Reading a nanobody interface on a heavy-metal-associated domain

Our starting design is a 116-residue nanobody, modelled against a heavy-metal-associated domain-containing protein from Micromonospora, where it lies across strands, loops and part of a helix.

The target: MNDTITYMLAVPGICCDRCESAVRRILEALPGVHRAHVSVAAGRAVVDADPVRVTAALLATALGAAGYPARLERL

The starting nanobody: QVQLQESGGGLVQAGGSLRLSCVASGRIDDDTNMVWFRQAPGKERKFVAAIYGGSTHYAESVKGRFTISRDNAKNTVHLQMNSLKPEDTAVYYCHSDNVVTASEYWGKGTQVTVSS

Numbering runs sequentially along each chain, without an antibody scheme. In the nanobody's CDR2, Tyr52 and Ser55 meet the target's C-terminal stretch, while His57 reaches its N-terminal one. Asp97, Val99 and Glu104 of CDR3 gather around the helix beginning at target Ala56. Asp31 of CDR1 forms a salt bridge with target Arg71, and the framework's Phe37 and Phe47 cover target Pro51.

All structures and outcomes here are computed, so each effect on binding is a prediction and not a measurement. Every mutation is made in the nanobody, starting from the best design so far, which we call the reference.

Tyr52 lies along target residues Leu72 to Leu75 and hydrogen-bonds to the Leu72 backbone, so what happens with Y52K? The mutant scores far below the reference, and no reliable pose emerges. A flexible, charged chain probably cannot replace the broad surface of the ring.

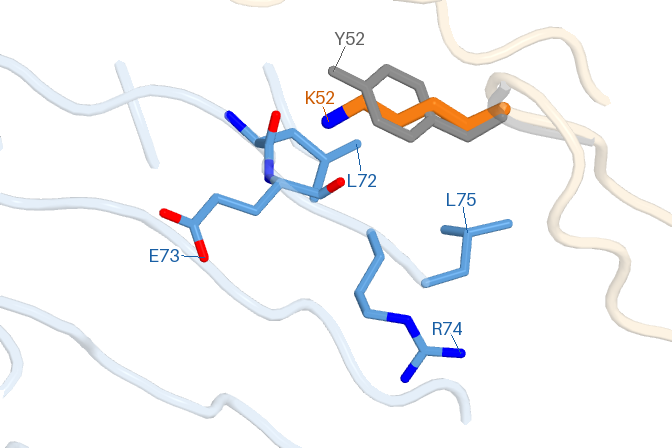
Y52K is laid onto the reference pose beside target Leu72 to Leu75, with the old side chain gray, the new one orange and target residues blue. Dashes in these pictures mark polar contacts in a single prediction; some don't hold up in repeat predictions, and the text doesn't count them.

What about A102E, where the alanine just grazes target Ala57 and Thr61? It is predicted to be severely damaging, leaving the binding mode uncertain. There may be little room for a larger, charged group beside the helix.

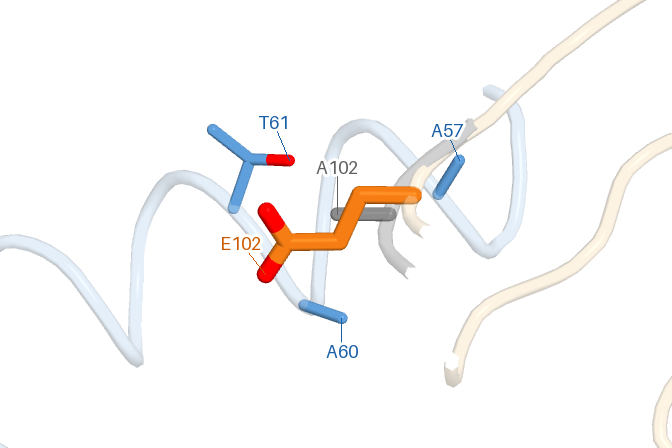
A102E is shown with target Ala57, Ala60 and Thr61.

His57 hydrogen-bonds to the target's Thr4 backbone and rests on Ile5, while Glu104 hydrogen-bonds to target Thr55 and leans on it and Ala57. How does H57R/E104D fare? It is far inferior by the score and cannot be placed with confidence. Aspartate may be too short to reach target Thr55, but the arginine could also be responsible.

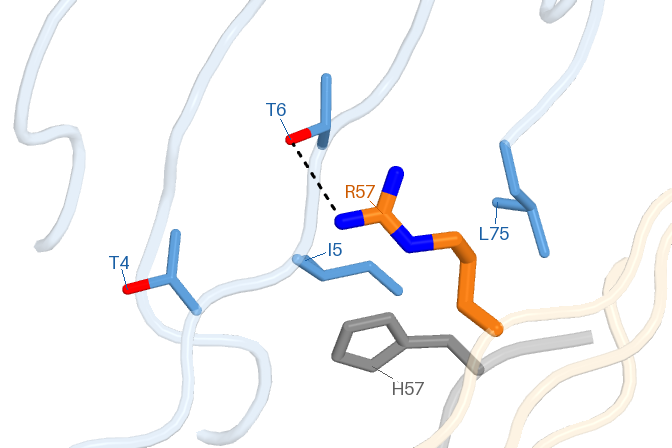
H57R is shown with target Thr4, Ile5, Thr6 and Leu75.

Ser55 hydrogen-bonds to the backbone of target Leu75, and Ser103 brushes target Ala57. What does S55F/S103I do? It scores below the reference. Phe55 lies against target Arg74 without the old hydrogen bond, and Ile103 finds no lasting partner. The binder's Asp97 gains packing on target Ala57, but its Val99 loses target Ala60 and Arg71, suggesting that the added bulk shifts CDR3.

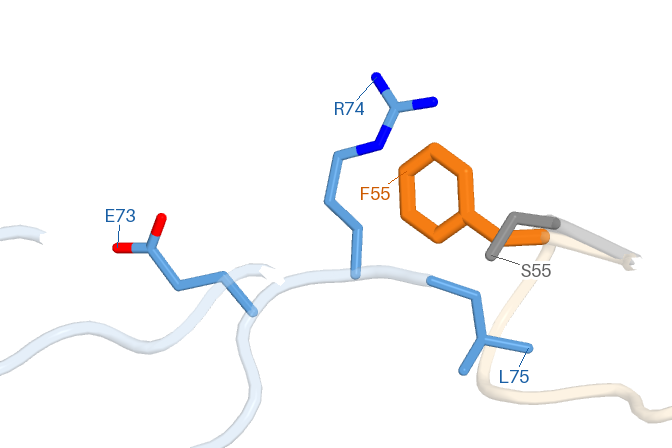
S55F appears beside target Glu73, Arg74 and Leu75.

Asp97 sits against target Thr55 and Ala56 and hydrogen-bonds to the backbone of Ala56 and Ala57. What if it and Glu104, another partner of target Thr55, become neutral in D97T/E104N? The score falls far below the reference, with no dependable pose. Exposed backbone NH groups at the start of a helix generally suit a carboxylate, which may explain the loss, though the mutations are not separated here.

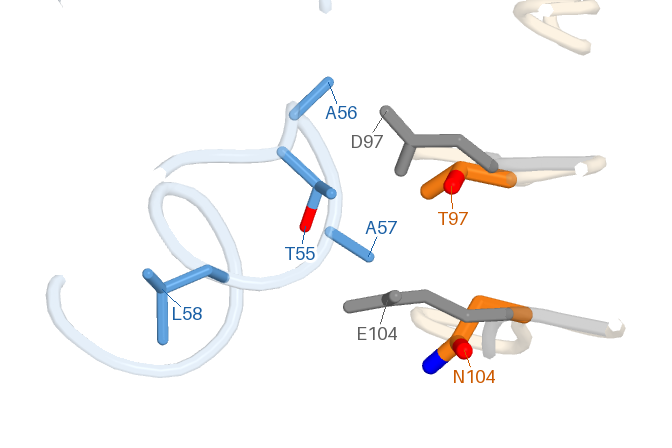
D97T/E104N is laid onto the reference pose near target Thr55 to Leu58.

Suppose Y52L/S103R replaces the ring along the target's C-terminal stretch and the serine skimming target Ala57: what follows? The pair is predicted to be highly damaging, and the complex has no clear arrangement. Leucine is hydrophobic but lacks tyrosine's flat face and hydroxyl, a plausible part of the cost.

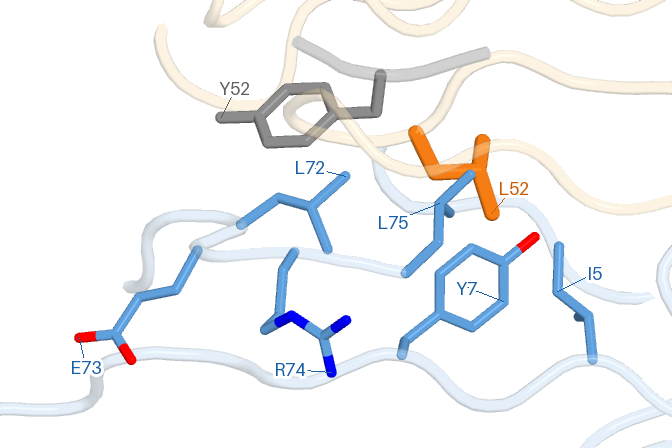
Y52L is laid onto the reference pose among target Ile5, Tyr7 and Leu72 to Leu75.

Ser55 and Glu104 hydrogen-bond to target Leu75 and Thr55 respectively, so where does S55Q/E104L land? Far below the reference. Gln55 rests on target Arg74, and Leu104 keeps the packing against target Thr55 and Ala57. Both hydrogen bonds are gone, which hints that packing alone is insufficient at position 104.

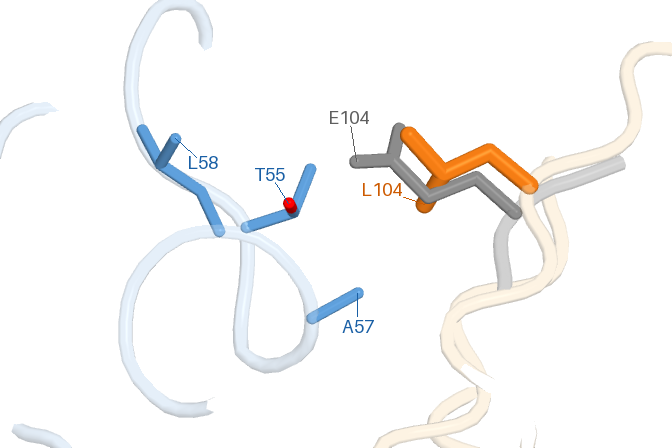
E104L is shown with target Thr55, Ala57 and Leu58.

And S55N/N98Q, which changes the serine bonded to target Leu75 and an asparagine only glancing off target Ala57? This mutant scores above the reference and takes its place, so both mutations carry forward. Asn55 packs against target Arg74, while Gln98 stays marginal. The small amide may fit well there, but Phe55 and Gln55 also reach that arginine in poorer mutants, and neither mutation can take sole credit.

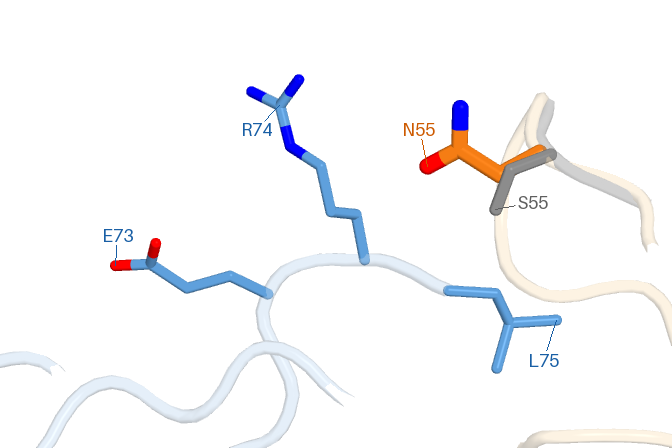
S55N appears beside target Glu73, Arg74 and Leu75.

With Asn55 on target Arg74, and His57 on target Thr4 and Ile5, what would you expect of N55S/H57R? It is inferior by the score. The restored serine hardly reaches target Arg74 and Leu75. Arg57 contacts target Ile5 and Leu75 and bonds to the latter's backbone, while the binder's Glu104 slips off target Ala57. The new contacts apparently do not repay those surrendered.

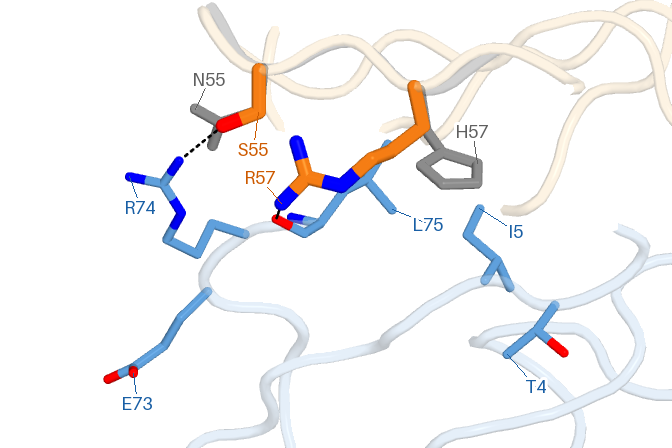
N55S/H57R is shown with target Thr4, Ile5 and Glu73 to Leu75.

How does E104Y compare, putting a ring in place of the glutamate that engages target Thr55 and Ala57? It is predicted to be very damaging, and no convincing pose remains. This single mutation shows that the position matters, probably because glutamate offers a hydrogen-bond acceptor at a suitable reach.

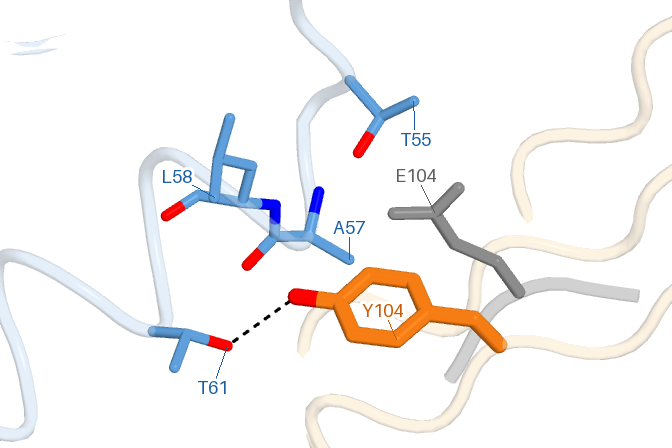
E104Y is shown with target Thr55, Ala57, Leu58 and Thr61.

What happens when D97S alone alters the aspartate bonded to the backbone of target Ala56 and Ala57? The mutant scores far below the reference. Ser97 merely brushes target Ala56, and the binder's Glu104 loses its packing on target Thr55. This supports the idea that the carboxylate caps the helix and steadies nearby contacts.

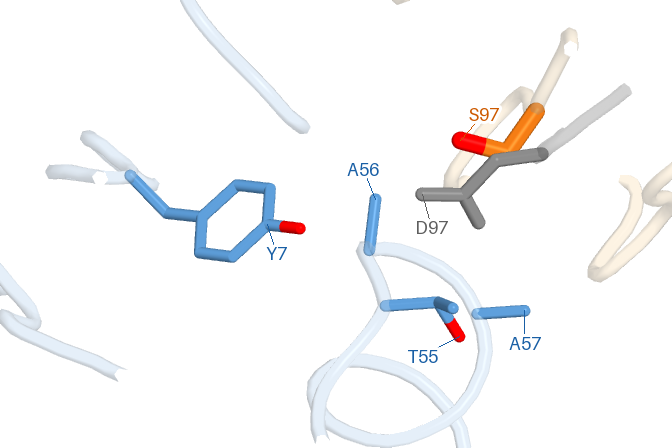
D97S appears with target Tyr7 and Thr55 to Ala57.

Asp31 pairs with target Arg71 in the starting design but has no stable contact in the current reference. What, then, of D31P? It is greatly inferior by the score, with no trustworthy placement. Contacts do not explain this; proline may distort the CDR1 backbone.

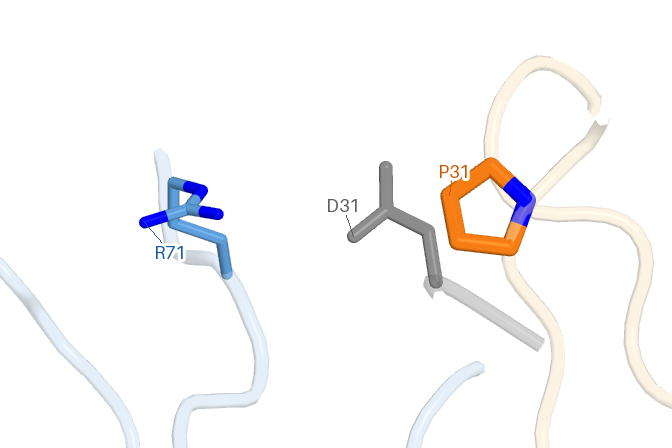
D31P is laid onto the reference pose near target Arg71.

Gln98 only skims target Ala57, so how does Q98T score? Below the reference, although threonine makes the same faint contact. The interface offers no explanation, but a beta-branched residue might alter the loop beside the binder's Asp97.

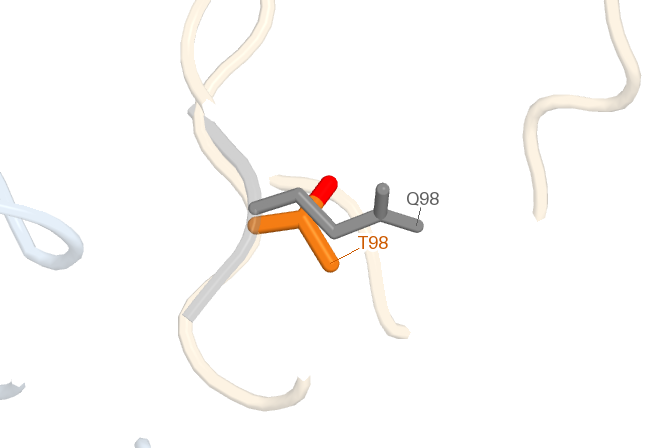
Q98T is shown with no target residue near enough to draw.

What does Y52R bring, exchanging the ring along target Leu72 to Leu75 for a flat, charged guanidinium group? The predicted damage is large, and the pose is unresolved. As with lysine, losing the aromatic fit is a likely cause, and positive charge near target Arg74 may add to it.

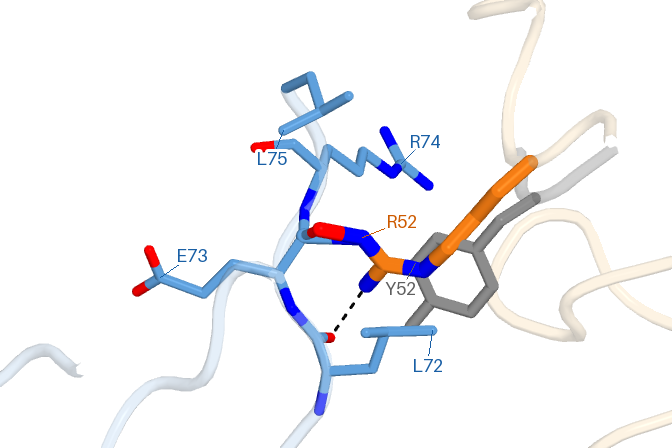
Y52R appears beside target Leu72 to Leu75.

His57 still bonds to the target's Thr4 backbone and rests on Ile5. What does H57Q do? It is predicted to be advantageous and joins S55N/N98Q in the new reference. Gln57 hydrogen-bonds to the backbone of target Thr6 and packs against Leu75. Bridging the target's two ends with a neutral amide seems to outweigh the lost packing of binder Val99 on target Arg71 and binder Glu104 on target Ala57.

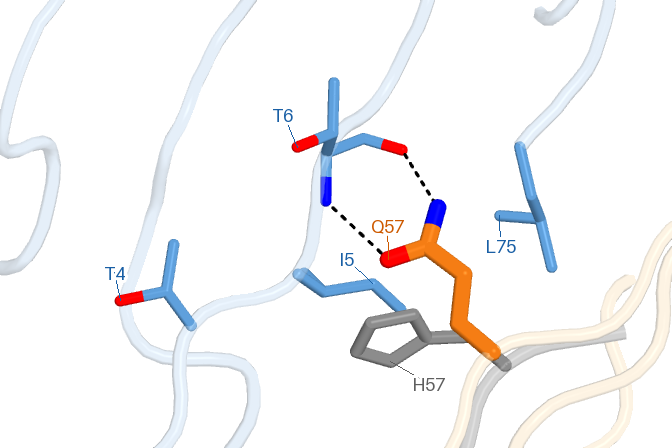
H57Q is shown with target Thr4, Ile5, Thr6 and Leu75.

What if Q57Y/D97S changes both that link to target Thr6 and Leu75 and the aspartate at the start of the target helix? The mutant scores far below the reference and has no settled pose. D97S is very costly by itself, so we learn little about the tyrosine.

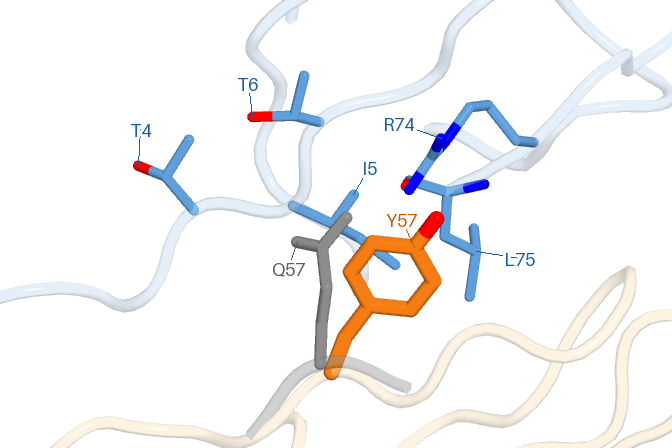
Q57Y is laid onto the reference pose near target Thr4 to Thr6, Arg74 and Leu75.

Tyr52 still lines target Leu72 to Leu75, and Ser103 still grazes target Ala57. How does Y52L/S103R behave in this background? It is again far inferior by the score. Leu52 turns to target Ile5 and Tyr7, and Arg103 remains peripheral. The binder's Asn55 moves from target Arg74 to Leu75, its Asn33 and Gln57 lose target Leu72 and Leu75 respectively, and its Asp30 and Asp97 gain packing on target Arg74 and Ala57. The rearrangement suggests that tyrosine helps hold its neighbours in place.

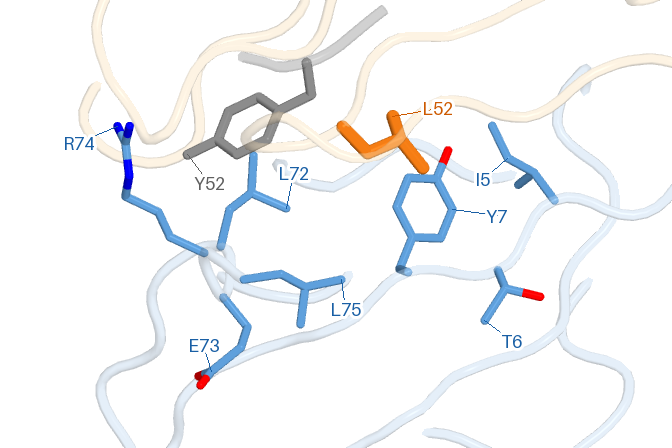
Y52L is shown among target Ile5, Tyr7 and Leu72 to Leu75.

What comes of Y52R/D97N, which replaces side chains bonded to the target backbone at Leu72 and at Ala56 and Ala57? It is predicted to be strongly damaging, with no credible pose. Y52R alone could account for that, so asparagine's own effect stays unknown.

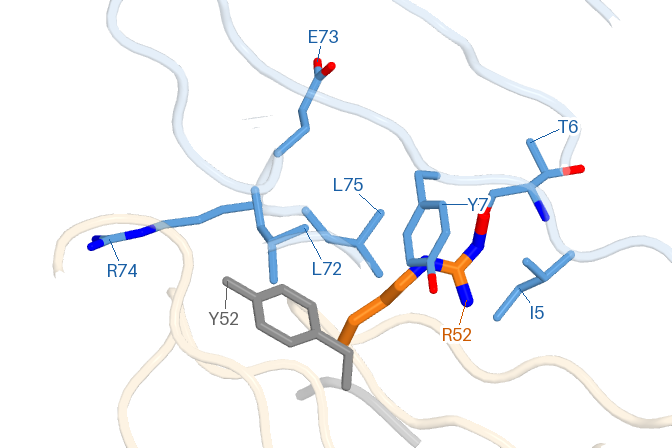
Y52R is shown among target Ile5, Tyr7 and Leu72 to Leu75.

The best design overall is therefore S55N/H57Q/N98Q. It scores above the starting nanobody, and its interface is predicted with moderate confidence.

Its sequence: QVQLQESGGGLVQAGGSLRLSCVASGRIDDDTNMVWFRQAPGKERKFVAAIYGGNTQYAESVKGRFTISRDNAKNTVHLQMNSLKPEDTAVYYCHSDQVVTASEYWGKGTQVTVSS

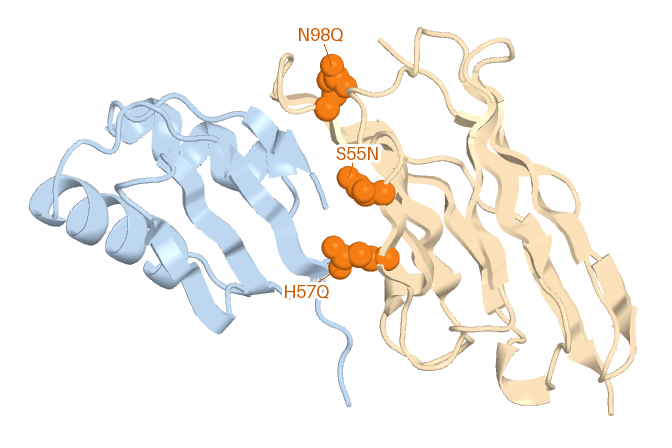
The final complex has the target in pale blue, the binder in pale orange and the side chains that differ from the start as orange spheres.

So what does this target want from a binder? The predictions favor side chains that hydrogen-bond to its exposed backbone: aromatic Tyr52 along the C-terminal stretch, acidic Asp97 at the start of the helix, and the neutral amide of Gln57 reaching target Thr6. They also favor glutamate at binder position 104, bonded to target Thr55, and the binder's Asn55 and Gln98 as a pair. Framework Phe37 and Phe47 supply hydrophobic cover around target Pro51, though no mutant tests them.

On the binder, the predictions argue against positive charge at 52, serine at 97, tyrosine at 104 and, less cleanly, leucine at 52 or 104. They also disfavor proline at 31, threonine at 98 and glutamate at 102, so even a position that scarcely meets the target may not be free to change.